Client: How does a nanobody grip a surface where greasy side chains lie among lysines and other polar groups?

Consultant: It has to cover the hydrocarbon without cutting polar atoms off from water or hydrogen-bond partners. That is the problem on this target, the ribonuclease P protein component from the Microgenomates group. The structures and binding effects here may be plausible, but all are computed, not measured.

Client: The target sequence is: MLPKKNRLTLKADFQTVLKQGKIQHAKYYAFSCVLTEAPEKKVGIIVSNKISKKAVERNKIRRAARAAAQEMLENLPNGILGVFLAKPQANLQTHGVLNKDAREVLKKVV

The starting nanobody is: EVQLVESGGGLVQAGGSLRLSCVASGINYDIYLMAWYRQPPGNERDWVATIQGTSISYADSVKGRFTVSRDNAKNTLYLQMNSLEPEDTATYYCWDGTKQIWGQGTLVTVSS

A model of the two together, with the target as the first chain:
Amino acid sequence: MLPKKNRLTLKADFQTVLKQGKIQHAKYYAFSCVLTEAPEKKVGIIVSNKISKKAVERNKIRRAARAAAQEMLENLPNGILGVFLAKPQANLQTHGVLNKDAREVLKKVV
Amino acid sequence: EVQLVESGGGLVQAGGSLRLSCVASGINYDIYLMAWYRQPPGNERDWVATIQGTSISYADSVKGRFTVSRDNAKNTLYLQMNSLEPEDTATYYCWDGTKQIWGQGTLVTVSS
Repeated sequence: MLPKKNRLTLKADFQTVLKQGKIQHAKYYAFSCVLTEAPEKKVGIIVSNKISKKAVERNKIRRAARAAAQEMLENLPNGILGVFLAKPQANLQTHGVLNKDAREVLKKVV
Repeated sequence: EVQLVESGGGLVQAGGSLRLSCVASGINYDIYLMAWYRQPPGNERDWVATIQGTSISYADSVKGRFTVSRDNAKNTLYLQMNSLEPEDTATYYCWDGTKQIWGQGTLVTVSS
């Protein structure tokens, strides 16, 4: 599990990452990030209701991205603030497929 | 309530050009992060281009042929498509990454 201290939670931080970040794309996720001077690494995930009306499905997509962030946390740059943006194709994919895709997009920022 | 409406699709001969528009309707709408995607018939929705702040990026398959621009006063994102090929045939979608909303799409058909 991605530790609570490594989760992006503040609305202002999401807006900064979305407005000023650099975005990378994979098949099921996009990832936008900025680098700050702080040492902490923080990652958030956005999954639109339009991808699925089922909370279980949206949570599966969130969990796969968080798992990828935890697995790669050591490799991410210090001070990174990043946001995963789930794509419609993520719907009904397995955890393993989603996790692999999330890791692929993160490799583009390490 | 914010909606994205794409327009400008149609039938065009190979080598031709089209300009797509995506108008964001809503009060006090700002464009931070937007993208164009396309869905060829019978295929998955593919990324085409993204604008984020002043930074613009393109999929390799469209680099040099497609140009993204915007008019903030009109809340409109544009996709200028030149040198169109039959493989560019798709429904084109506008996406707002900040609000996580999609338009309904505009169909582009490129004939040889």

I number each chain sequentially, with no antibody scheme, and all mutations are in the nanobody. My first claim is that L33Q, in CDR1, makes a better binder. Agree or disagree?

Consultant: Disagree; it is predicted to bind worse. Glutamine puts a polar amide in place of leucine's hydrocarbon. Neither version docks convincingly, so I cannot point to a lost contact.

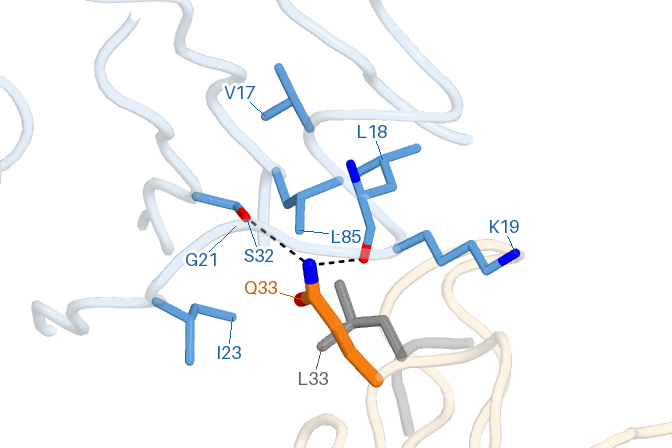
L33Q near target L18, I23 and L85, with the old side chain gray, the new one orange and target residues blue. Dashes in these pictures mark polar contacts in a single prediction; the text follows the consensus of the predictions, so the two can differ.

Client: Tighter or looser binding after Y32L, next door?

Consultant: Looser, by prediction. The loop gives up an aromatic ring and a hydroxyl for a smaller branched chain, but the binder's placement is too uncertain to explain the loss.

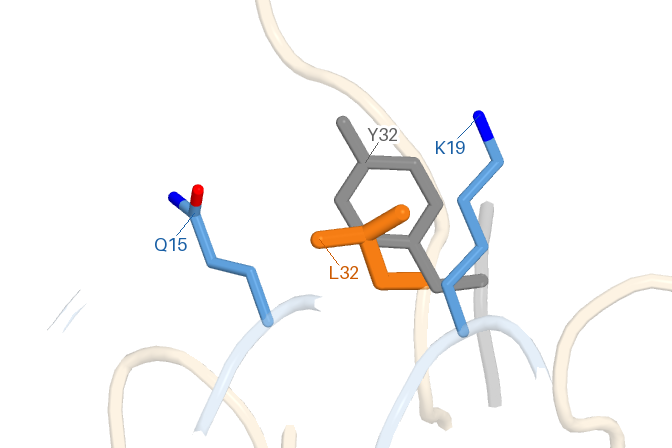
Y32L with target Q15 and K19.

Client: Does Y32L together with G97Y, in CDR3, weaken binding?

Consultant: No, computed binding looks unaffected. A pose does emerge, with L32 against target K19 and Y97 against target L85. Since Y32L alone loses ground, the new tyrosine may compensate by covering that leucine. The parent sequence, meaning the best so far, remains the starting one.

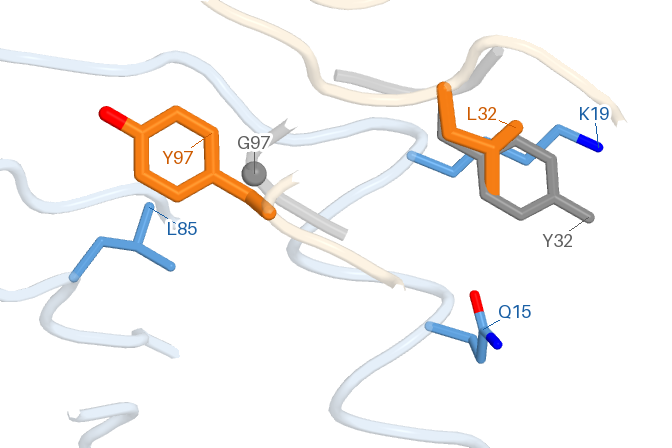
Y32L and G97Y with target Q15, K19 and L85.

Client: I claim that Q100S, in CDR3, improves on the parent sequence.

Consultant: I disagree; it is expected to bind worse. Serine stays polar but has much less reach than glutamine. With no dependable pose for either, the cause is open.

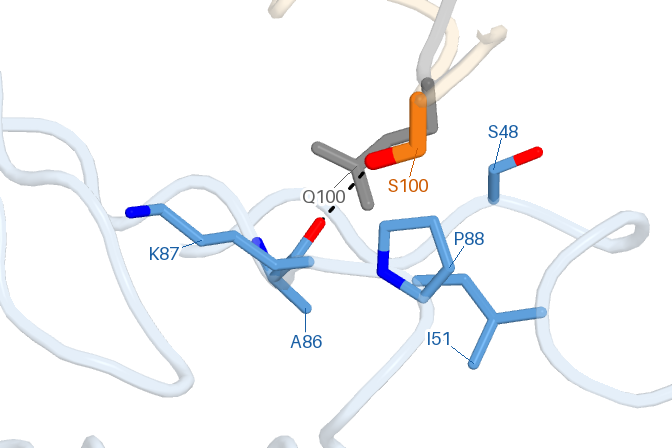
Q100S near target S48, K87 and P88, with the old binder laid onto the new pose.

Client: Is binding tighter or looser with T50R, in CDR2?

Consultant: Looser in the model. A compact residue becomes long and positively charged, which might suit a lysine-rich target poorly, though there are no reliable contacts to check that against.

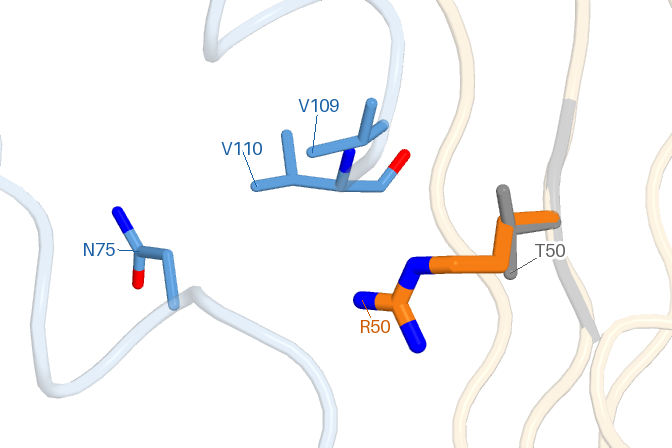
T50R near target N75, V109 and V110, with the old binder laid onto the new pose.

Client: Does Y32H weaken binding?

Consultant: Yes, it is predicted to. Histidine keeps a flat ring, but a smaller, more polar one. The pose is unresolved, so I infer only that having a ring is not enough.

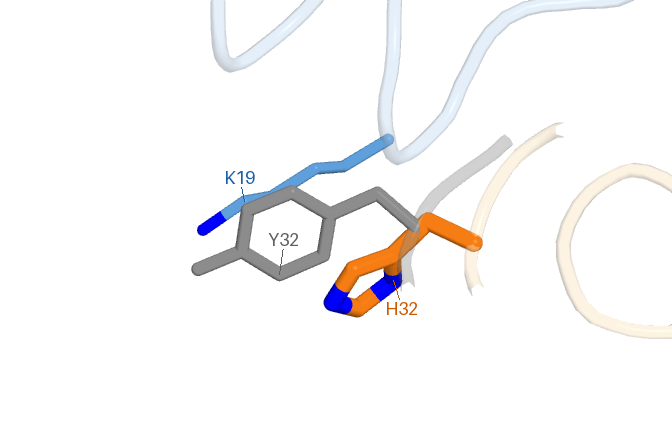
Y32H with target K19.

Client: Suppose I claim that L33T with T98S, in CDR3, makes a better binder.

Consultant: I disagree; the pair is computed to bind worse. Both mutations remove hydrocarbon, but they come together and give no trustworthy pose, so neither can be singled out.

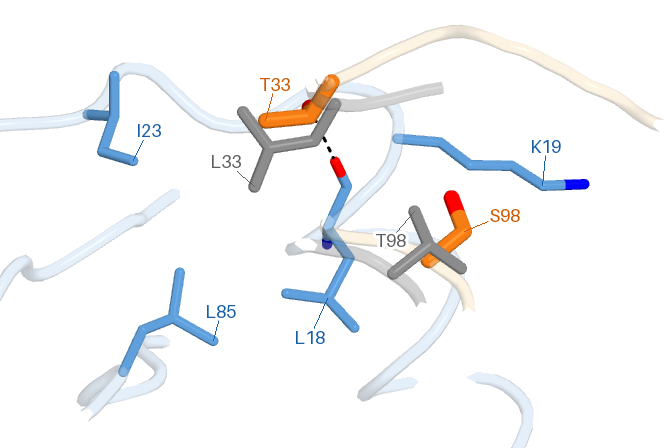
L33T and T98S with target L18, K19, I23 and L85.

Client: Tighter or looser after T50I?

Consultant: Looser, the prediction says. Isoleucine keeps threonine's branching but lacks its hydroxyl. Arginine also fares worse here, so a small hydroxyl-bearing residue may matter, although neither variant settles into a clear pose.

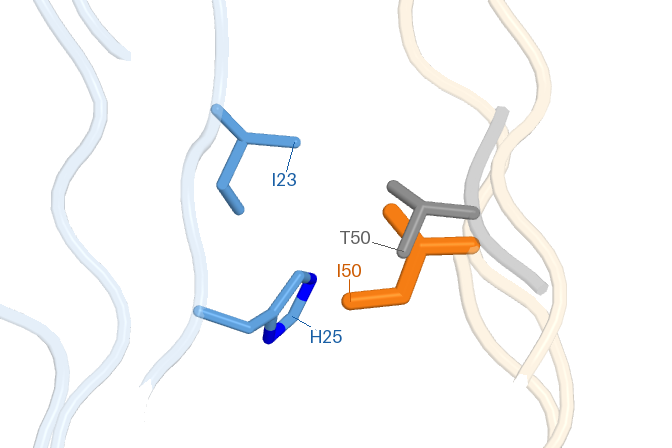
T50I with target I23 and H25.

Client: Does combining S55N in CDR2 with K99R in CDR3 weaken binding?

Consultant: No, it strengthens predicted binding. The nanobody now takes up a credible pose, yet neither N55 nor R99 keeps a lasting contact with the target. The contacts leave the gain unexplained, and I cannot divide the credit. Both mutations enter the parent sequence.

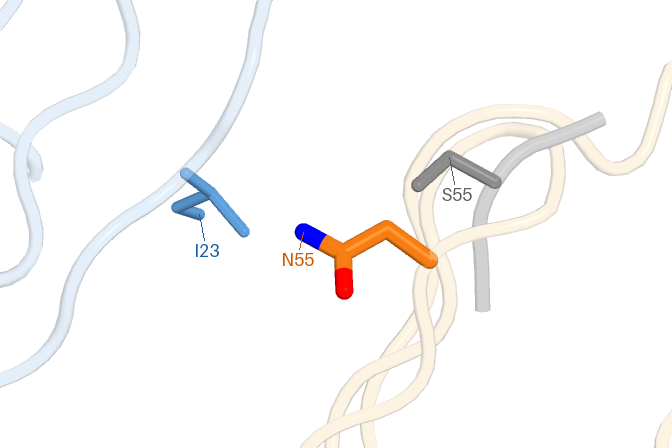
S55N with target I23.

Client: My claim is that G97M beats this new parent sequence. Agreed?

Consultant: No; it is modelled to bind worse. G97 only grazes target L18, and with methionine the pose becomes unreliable. Tyrosine was accommodated here in another background, so bulk alone is a poor explanation; side-chain shape or the surrounding residues may matter.

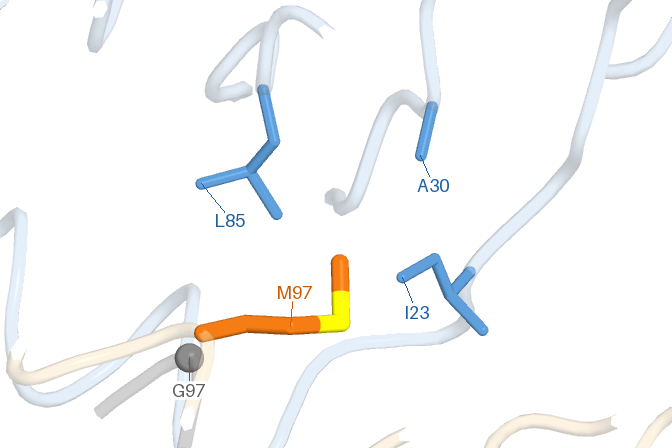
G97M with target I23, A30 and L85.

Client: Tighter or looser with T98F?

Consultant: Tighter, as computed. Threonine just brushes target L18 and K19, whereas phenylalanine rests against both and reaches Q15 too. The broad ring probably covers this stretch of helix better, including the hydrocarbon stems of its lysine and glutamine. T98F is carried forward.

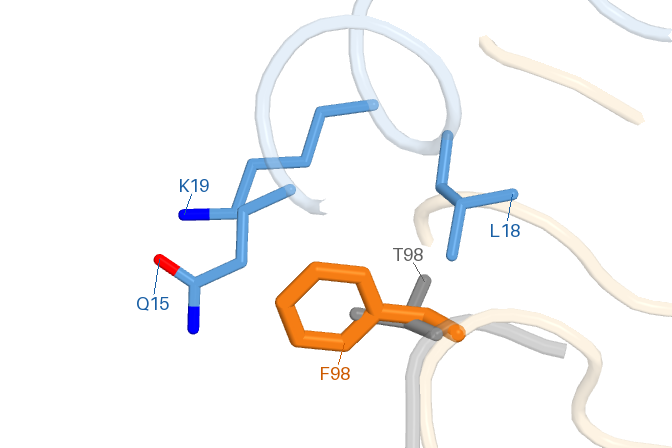
T98F with target Q15, L18 and K19.

Client: Does S57L, in CDR2, weaken binding?

Consultant: No, it is predicted to strengthen it. Serine makes only glancing contact with target H25, while leucine nestles against I23 on the same strand. Burying two aliphatic side chains together is the likely benefit. S57L joins the parent sequence.

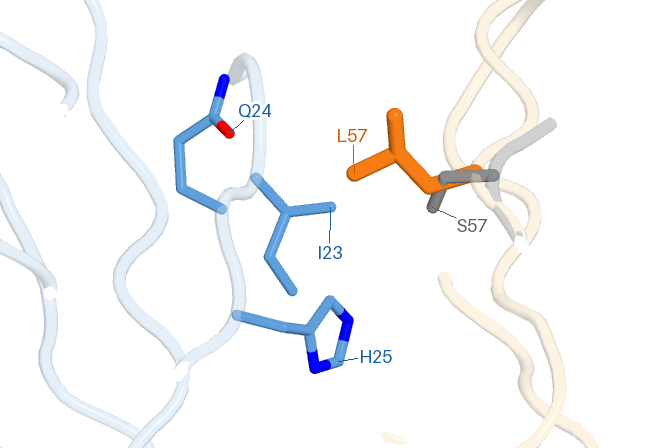
S57L with target I23, Q24 and H25.

Client: I claim that D30G with Y32W, both in CDR1, binds better still.

Consultant: I disagree; predicted binding is worse. Position 30 has no stable target contact either way, and tryptophan lies against target K19 as tyrosine does. The larger ring might fit less well, but this pair alone cannot establish that.

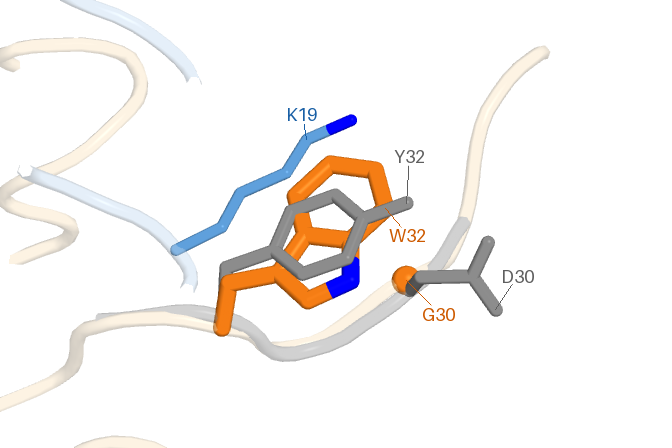
D30G and Y32W with target K19.

Client: Tighter or looser after Q100L?

Consultant: Much looser, by prediction. Q100 leans on target I46, so leucine might seem a natural partner, yet the pose is no longer dependable. With serine also unfavorable earlier, I infer that the position needs both glutamine's reach and its polar tip.

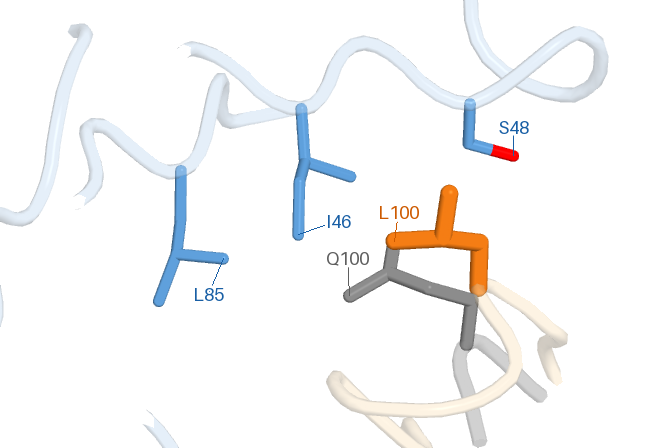
Q100L with target I46, S48 and L85.

Client: Does Y32W together with Q100L weaken binding?

Consultant: Yes, severely in the model. The parent sequence has Y32 on target K19 and Q100 on target I46, while this variant has no well-defined placement. Q100L alone causes a large drop, and tryptophan does not rescue it.

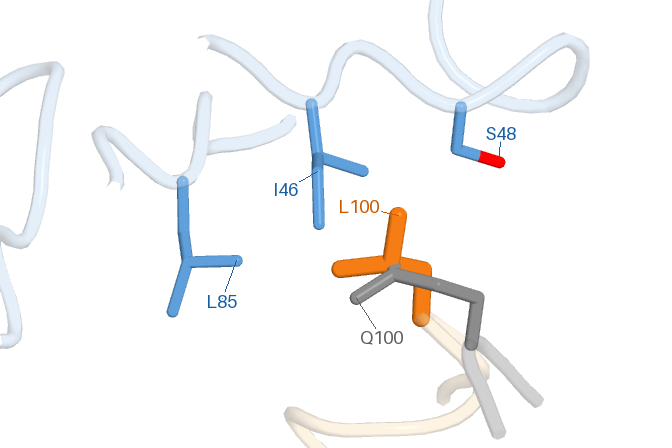
Q100L with target I46, S48 and L85.

Client: Claim: the L33V variant is a better binder than the parent sequence.

Consultant: Disagree; it is expected to bind far worse. Leucine sits against target I23, but valine meets L18 instead, and the binder's W47 loses its hydrogen bond to target H25. Elsewhere, the binder's Y37 and R45 meet target P88, and its D46 hydrogen-bonds to target Q89. The nanobody seems to shift, and these new contacts do not make up the loss. Alongside the glutamine and threonine variants, this suggests that leucine's length and greasiness both count.

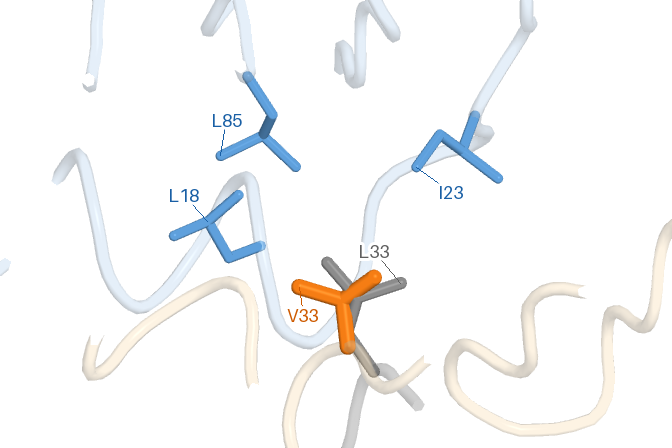
L33V with target L18, I23 and L85.

Client: Tighter or looser with D30G alone?

Consultant: Neither, really; computed binding is about equal. Neither aspartate nor glycine engages the target consistently. That points to tryptophan as the likely liability in the earlier D30G and Y32W pair. The parent sequence keeps D30.

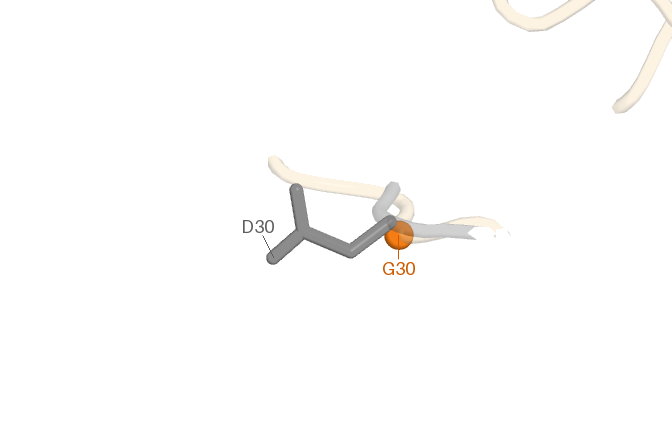
D30G, with no target residue close enough to be drawn.

Client: Does Y32S weaken binding?

Consultant: Yes, according to the prediction. Serine still touches target K19, and the binder's D30 even gains a salt bridge to that lysine. An exposed ion pair competes with water and may not repay the lost ring. Since leucine, histidine and tryptophan also fall short, tyrosine's particular size and shape seem to suit this spot.

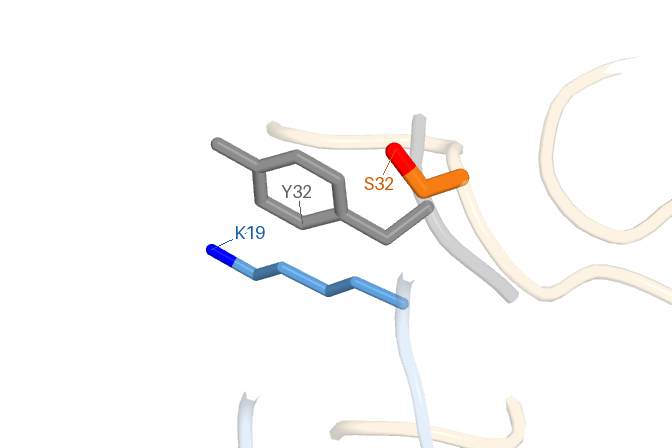
Y32S with target K19.

Client: I claim that F98Y improves on the parent sequence. Agree or disagree?

Consultant: Disagree; it is predicted to be about equal. Tyrosine keeps the ring's contacts with target Q15, L18 and K19 and adds a hydrogen bond to Q15. That bond may merely replace bonds to water, leaving the ring to do the work. F98 stays.

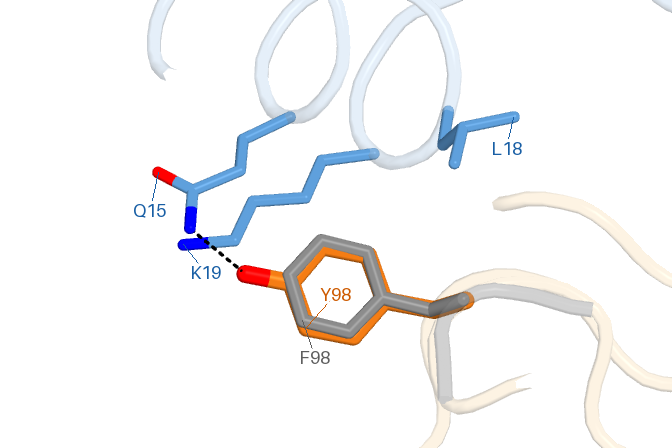
F98Y with target Q15, L18 and K19.

Client: Which design is best overall?

Consultant: The one carrying S55N, S57L, T98F and K99R. It is predicted to bind far better than the start, with moderate confidence in its interface.

Its sequence is: EVQLVESGGGLVQAGGSLRLSCVASGINYDIYLMAWYRQPPGNERDWVATIQGTNILYADSVKGRFTVSRDNAKNTLYLQMNSLEPEDTATYYCWDGFRQIWGQGTLVTVSS

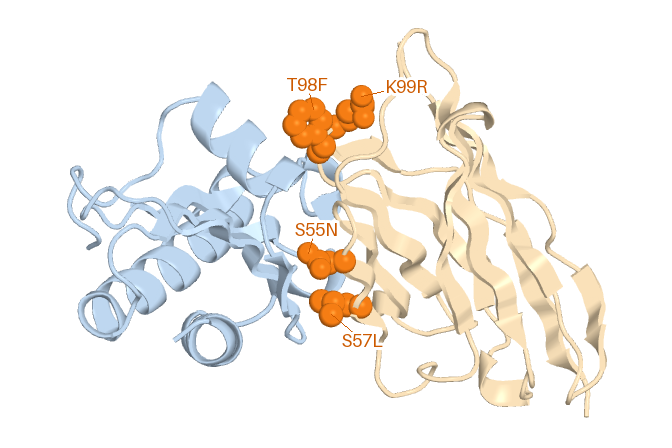
The whole final complex, with the target pale blue, the binder pale orange and the side chains changed by S55N, S57L, T98F and K99R as orange spheres.

Client: So what does this target want from a binder?

Consultant: The predictions favor covering two neighboring patches. On the target helix bearing Q15, L18 and K19, they favor aromatic rings: phenylalanine or tyrosine at binder position 98, and tyrosine at 32. Around target I23, they favor leucines at binder positions 33 and 57.

Polar partners complete the modelled fit. The binder's T50 touches target I23 and, like the binder's W47, hydrogen-bonds to target H25. The binder's Q52 hydrogen-bonds to target S32 and to the backbone of V17, L18 and I23. Further along, binder Q100 meets target I46, binder W95 covers target L85, binder W102 lies against target K50 and P88, and binder E44 touches target Q89. Of these binder residues, only T50 and Q100 are tested by mutation, and both look worth keeping. N55 and R99 are favored as a pair, for unclear reasons.

Above all, the predictions argue against shortening L33 or making Q100 greasy, and also against replacing Y32 or T50 or putting methionine at 97. They give no reason to trade a well-fitted ring for a salt bridge, or to expect a gain from every added hydrogen bond.